# Substitutions in a minibinder against a Bacillaceae JAB domain

A tryptophan, with its broad indole ring, sits on a helix at the binding site of this JAB domain-containing protein from Bacillaceae. Facing it is an 85-residue helical minibinder. Every structure and binding effect described here is a computational prediction, not a measurement.

Target: MKELLFNLPDGRTLFIREPAIQKMLGYQQSNENDCEAGGILIGRILIENNHFIIDEVSEPYPTDTRKRHRFIRSQKGHQEYFNALWEEYEGRCFYLGEWHTHPEKVPLPSTVDRRGWRENLSLLYETDSLFFIIVGTEKIKVWYGKCGTGEIACMEGGWENERKTSKKTI

Starting binder: MIDYSEYSPEELDEAEKFAKELLKKIKNGGLSQEEKRELVKEYSEKLGNLWPLVRTALSMSLPGAEDIDEHVEFAFKYFRRKAAE

Binder helices 3 and 4 lie against the target helix bearing Q79, F82 and W86, while helices 2 and 3 meet the target loop around L124. Each mutant is made from, and compared with, the working design, meaning the best one so far.

## 1. P63W and H71S

Binder P63, in the loop after helix 3, rests on target Y95, N120 and L123 and makes a backbone hydrogen bond to R73. Binder H71, on helix 4, touches target Q79.

The mutant ranks lower. Serine hardly reaches Q79, and tryptophan moves onto target I40, H78 and F82, which binder L62 already uses. L62 loses I40, so crowding may contribute.

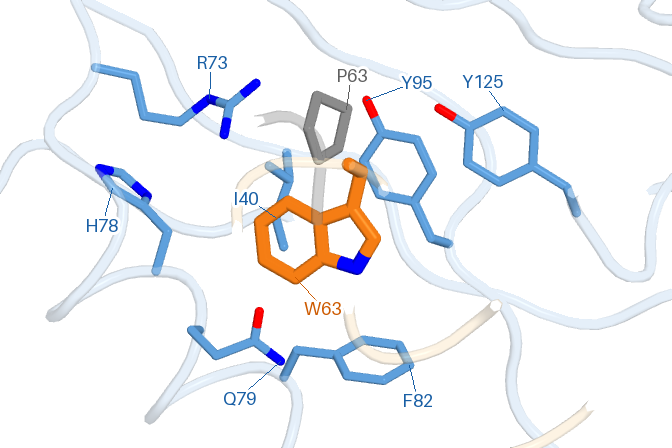
P63W near target I40, H78, F82 and Y95, with the old side chain gray, the new one orange and target residues blue. Each close-up shows one of several predicted models, with close polar atoms joined by dashes; some don't hold up in repeat predictions, and the text doesn't count them.

## 2. F74L and K82I

Both positions are on binder helix 4, where F74 lies against target N83 and K82 grazes target E90.

This is a far poorer predicted binder. Leucine only brushes N83, and isoleucine only brushes target W86. Losing a positive charge near E90 could matter, but the local changes look small for such a drop.

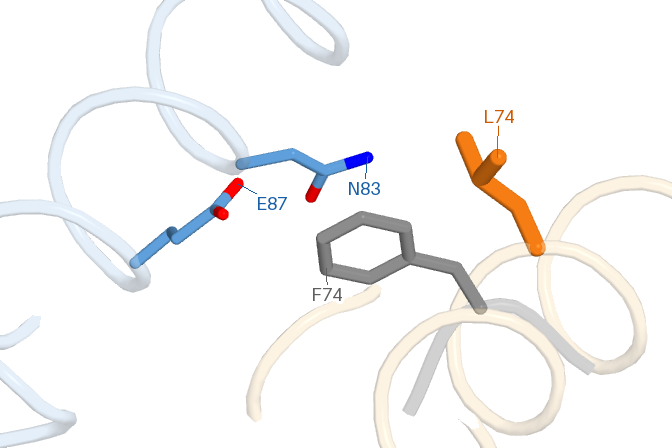
F74L beside target N83 and E87.

## 3. H71W and Y78N

Binder H71 touches target Q79, and Y78, further along helix 4, covers target W86 and E87.

The pair is predicted to weaken binding. The new tryptophan reaches target N83 as well as Q79, and asparagine keeps W86 while hydrogen-bonding to E87. However, binder T56 leaves W86. A small amide probably covers that indole less well than a ring does.

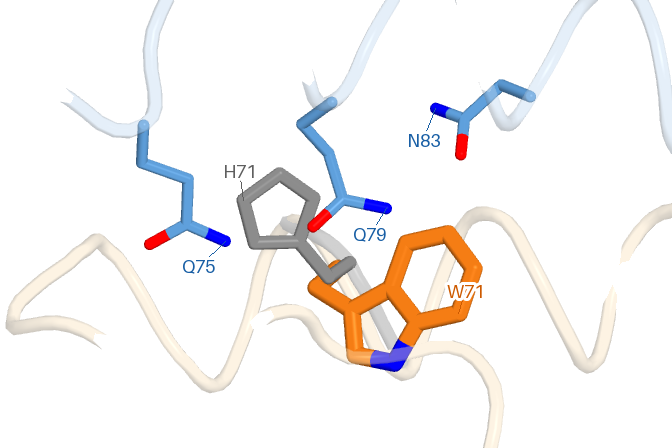
H71W with target Q75, Q79 and N83.

## 4. R37H and F74L

Binder R37, on helix 2, hydrogen-bonds to the backbone of target G148, and F74 meets target N83.

The mutant ranks lower. Leucine holds N83 this time, but histidine scarcely touches G148, and binder Q33 loses its hydrogen bond there too. Histidine may be too short to stand in for arginine.

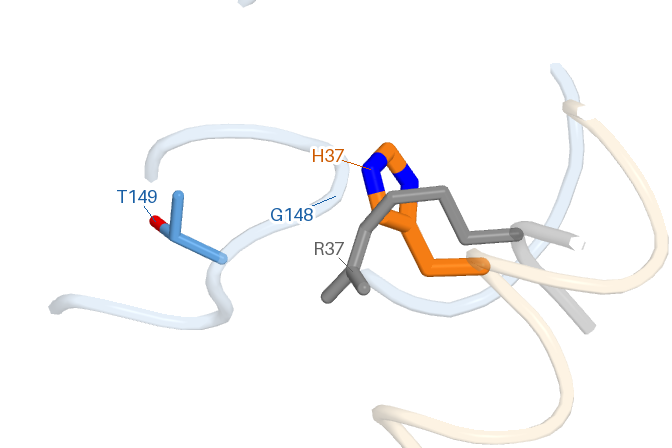
R37H near target G148 and T149.

## 5. R55T and F74W

On binder helix 3, R55 touches target L124, hydrogen-bonds to the Y125 backbone and forms a salt bridge with E126. Binder F74 sits on target N83.

Predicted binding is about unchanged, and the working design stays. Threonine keeps only L124, while tryptophan keeps N83. The arginine's polar contacts seem dispensable, unless the larger ring makes up for them.

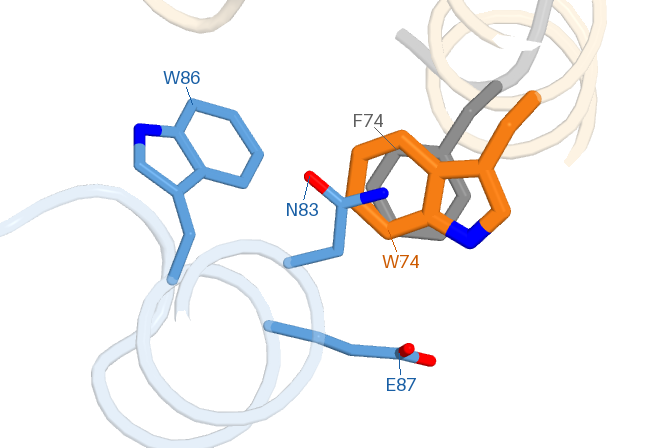
F74W with target N83, W86 and E87.

## 6. Y4H and L62K

Binder Y4, in the N-terminal loop, skims target W86. Binder L62, just after helix 3, nestles among target I40, H78, Q79, F82 and Y95, with a backbone hydrogen bond to Q79.

The mutant ranks far lower, and its placement on the target is unreliable. Lysine is the likelier cause, since putting a charge in a largely nonpolar pocket means shedding water for little return.

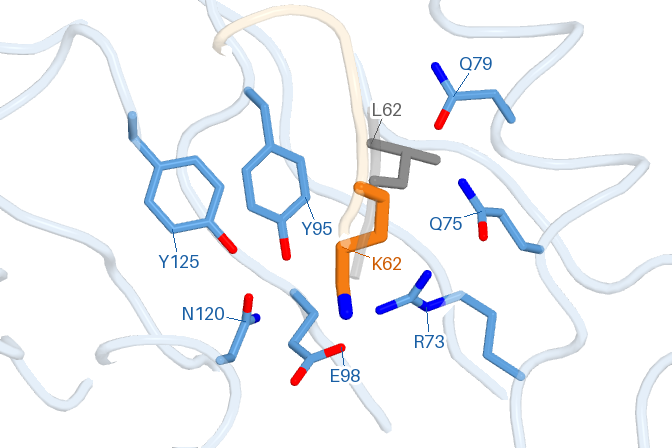
L62K with target R73, Q79, Y95 and E98.

## 7. L62R and E66D

Binder L62 fills that same pocket, while E66, in the same loop, makes a backbone hydrogen bond to target Q75.

These substitutions are predicted to weaken binding sharply, and no trustworthy complex emerges. Aspartate could disturb the loop, but the feature shared with mutant 6 is a long cation replacing leucine.

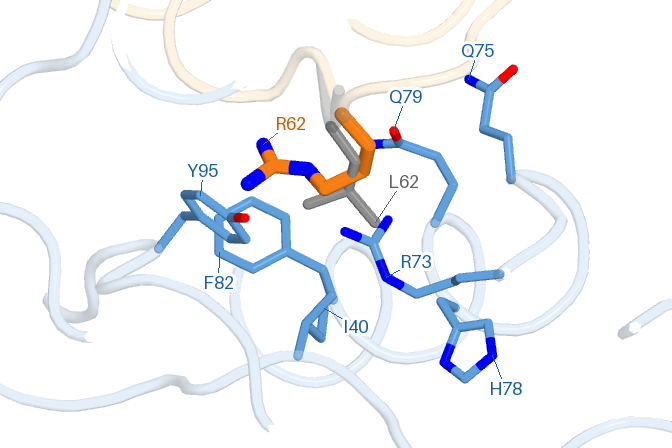
L62R with target I40, H78, F82 and Y95.

## 8. K27A and K36E

Binder K27, on helix 1, lightly touches target Q75. K36, on helix 2, does the same with target S122 and L123.

The result is a poorer predicted binder. Alanine has no lasting contact, glutamate remains peripheral, and binder Q33 loses its hydrogen bond to target G148. Repulsion from target E119 is possible, though the contacts do not settle it.

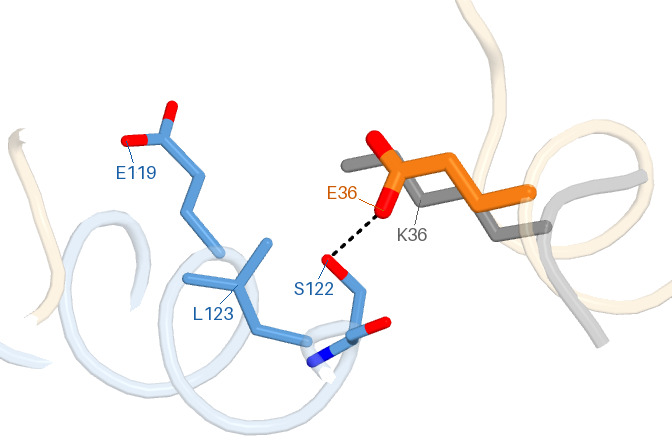
K36E near target E119, S122 and L123.

## 9. P63W and F74M

Binder P63 lies on target Y95, N120 and L123, and F74 on target N83.

This combination ranks far lower. Tryptophan makes only glancing contacts, and methionine shifts to target Q79. Further away, binder Q33 and W51 let go of target S122 and L124, respectively. As in mutant 1, the loop may struggle to accommodate an indole.

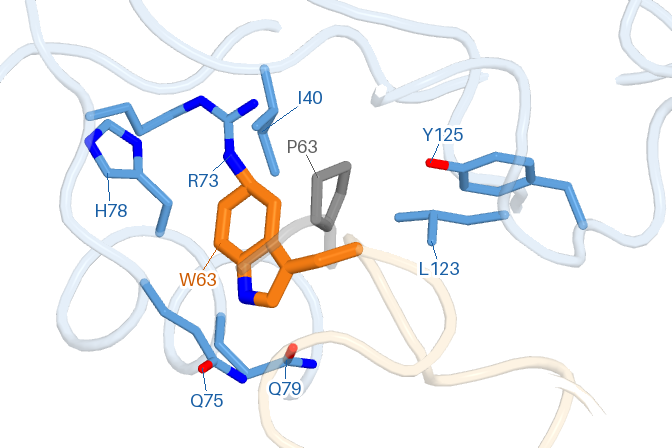
P63W with target R73, Q75, L123 and Y125.

## 10. P63I and K82Y

Besides its packing, binder P63 has a backbone hydrogen bond to target R73. Binder K82 is just within reach of target E90.

The mutant is a much poorer predicted binder, with no dependable pose to inspect. A β-branched residue might strain the loop, or the lysine's charge might be missed.

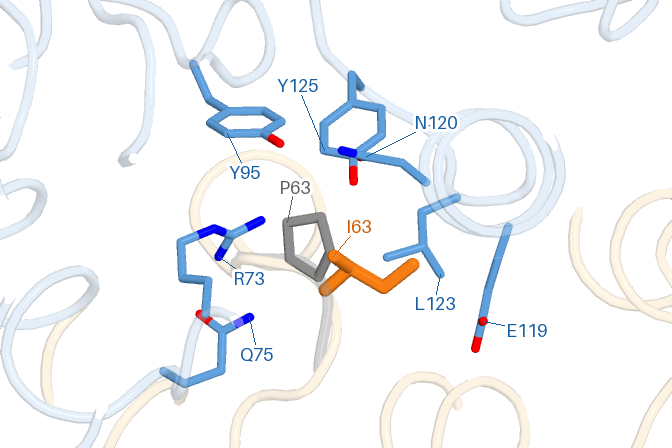
P63I with target R73, Y95, N120 and L123.

## 11. M60T and P63K

Binder M60, at the end of helix 3, contacts target F82 and W86 and makes a backbone hydrogen bond to Q79. Binder P63 sits against target Y95, N120 and L123.

The pair is predicted to strengthen binding and becomes the working design. Threonine preserves methionine's contacts with a shorter side chain. Lysine lies along target E119, N120 and L123 and hydrogen-bonds to the G116 backbone, despite the like charge of nearby R73. Binder D67 gains a salt bridge with target K76, and binder F74 adds target W86 and E87. Helix 4 may be seating more closely, but neither substitution can take the credit alone.

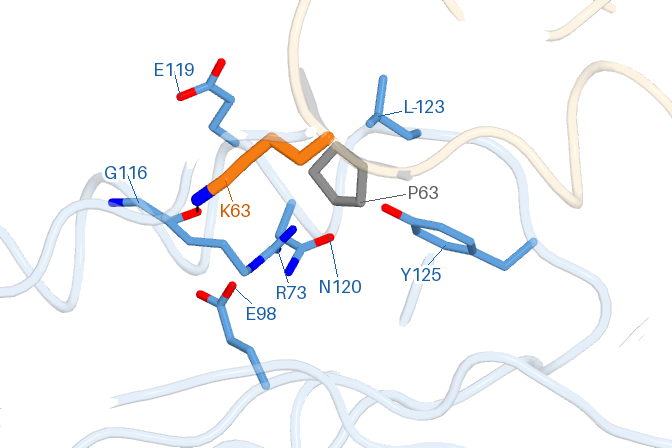
P63K with target R73, G116, E119, N120 and L123.

## 12. K36I and Y78R

Binder K36 now hydrogen-bonds to target S122, and Y78 covers target W86 and E87.

The mutant ranks far lower. Isoleucine touches S122 but cannot hydrogen-bond through its side chain. Arginine contacts W86 and pairs with E87, while the salt bridge from binder D67 to target K76 disappears. The new ion pair apparently cannot repay the loss of the ring, the hydrogen bond or both.

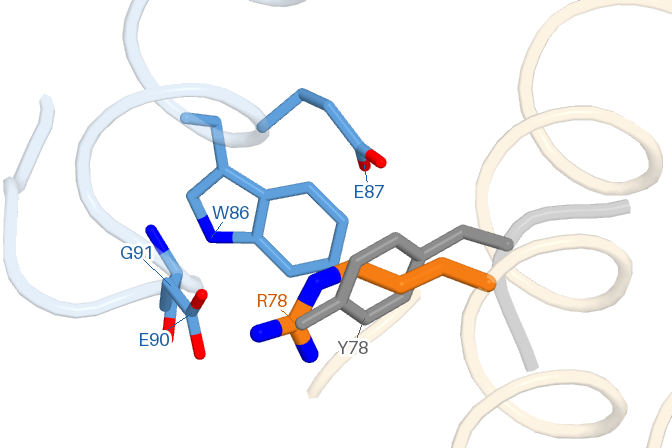
Y78R with target W86, E87 and E90.

## 13. R55K and L58V

On binder helix 3, R55 forms a salt bridge with target E126, and L58 leans on target L124.

This is a better predicted binder, and both substitutions are carried forward. Lysine gives up the salt bridge and only grazes L124. Valine keeps L124, and binder S59 joins it there while losing its hydrogen bond to E126. Smaller side chains may let the helix settle against this target loop.

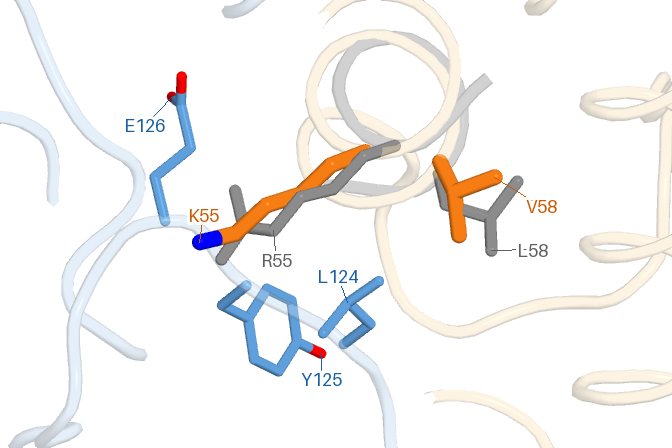
R55K and L58V with target L124, Y125 and E126.

## 14. K63P and Y78F

Binder K63 runs along target E119, N120 and L123, close to R73. Binder Y78 spans target W86, E87 and E90.

The mutant ranks about level, so neither substitution is kept. Proline recovers its original contacts, and phenylalanine holds W86 and E90. Neither the lysine nor the tyrosine hydroxyl looks essential, although opposing effects could cancel.

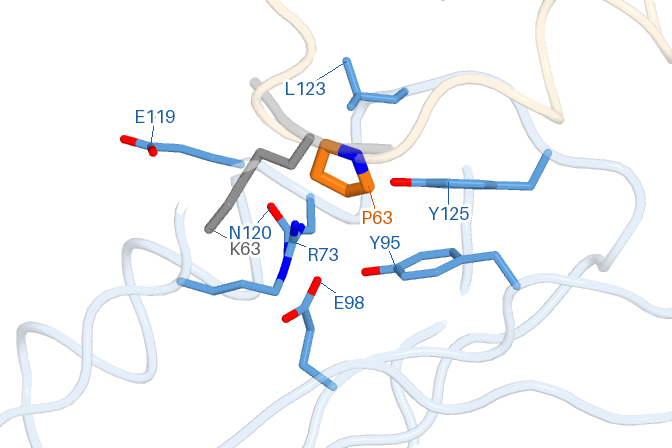
K63P with target R73, Y95, N120 and L123.

## 15. Q33P and F74N

Binder Q33, on helix 2, touches target S122, and F74 covers target N83, W86 and E87.

Predicted binding holds roughly steady, and the working design is retained. Proline still meets S122, whereas asparagine makes no consistent contact. Binder L62 regains target F82, which may compensate, but the ring at 74 appears optional here.

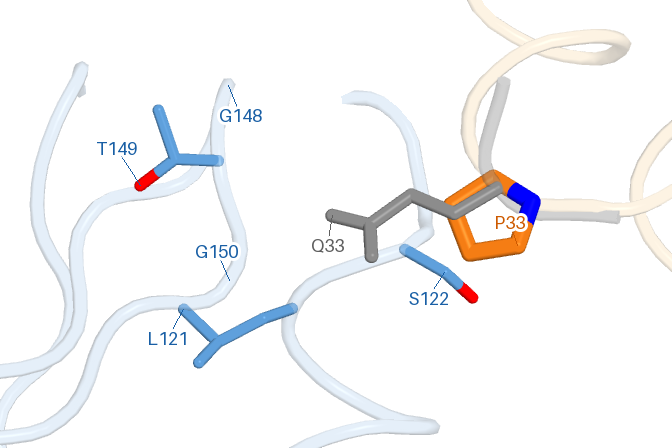
Q33P near target L121, S122 and G148.

## 16. S59I and K82E

Binder S59, on helix 3, fits against target L124 and Y125. Binder K82 now forms a salt bridge with target E90.

A large weakening of binding is predicted. Isoleucine keeps serine's contacts and adds target E126, while glutamate falls away from the target. Turning attraction to E90 into repulsion is a plausible cause, though extra bulk at 59 could also hurt.

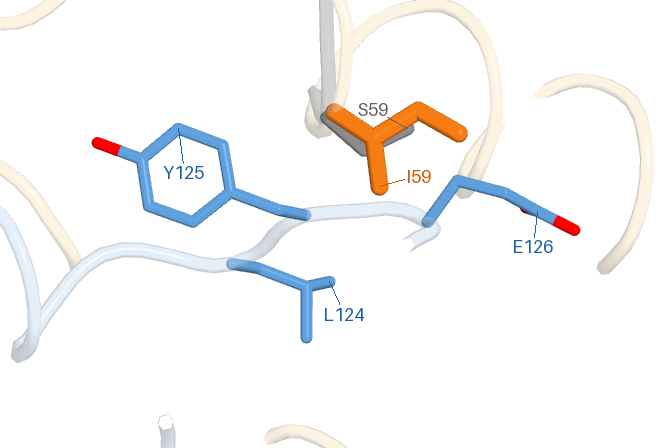
S59I with target L124, Y125 and E126.

## 17. S61A and F74D

Binder S61, in the loop after helix 3, brushes target Q75, Q79 and Y125. Binder F74 lies over target N83, W86 and E87.

The mutant ranks far lower and has no reliable pose. Since neutral asparagine is tolerated at 74, aspartate's charge near E87 is a reasonable suspect, but S61A cannot be excluded.

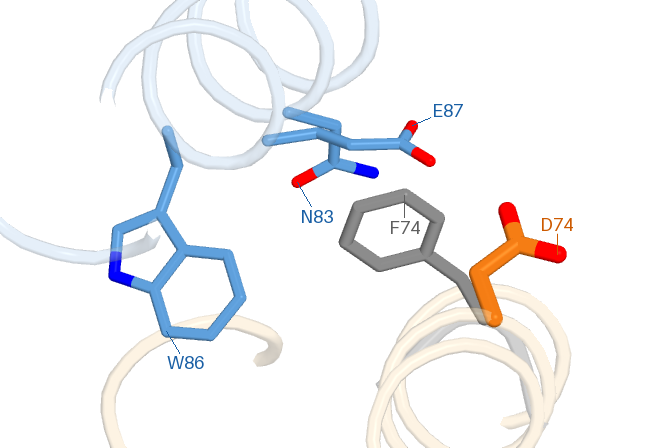
F74D, laid onto the earlier design's pose, with target N83, W86 and E87.

## The resulting design

Mutant 13 is the best overall. With R55K, L58V, M60T and P63K, it is a far better predicted binder than the start, and its interface is modelled with confidence.

Final binder: MIDYSEYSPEELDEAEKFAKELLKKIKNGGLSQEEKRELVKEYSEKLGNLWPLVKTAVSTSLKGAEDIDEHVEFAFKYFRRKAAE

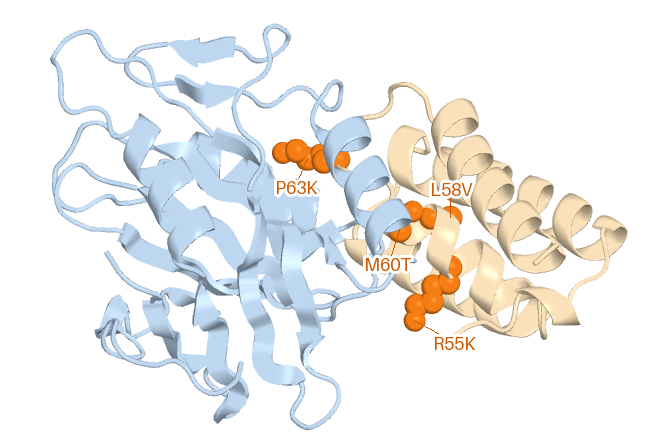
The final complex, with the target pale blue, the binder pale orange and side chains that differ from the start as orange spheres.

## What this target wants

Because the substitutions come in pairs, preferences at single positions are inferences. The predictions favor leucine at binder 62, in the pocket formed by target I40, H78, Q79 and Y95, with backbone hydrogen bonds to Q75 and Q79. Beside it, they accept lysine or proline at binder 63.

Over target W86, they favor an aromatic ring at binder 78, supported by threonines at 56 and 60. Target E87 and E90 suit the positive charges of binder R81 and K82. Around target L124, compact binder residues such as V58 and S59 fare well, with K36 hydrogen-bonding to target S122. A salt bridge to target E126 appears unnecessary.

On the binder, the predictions argue against a positive charge at 62, tryptophan or isoleucine at 63, losing the ring at 78, replacing K82, and acidic residues facing the target's glutamates.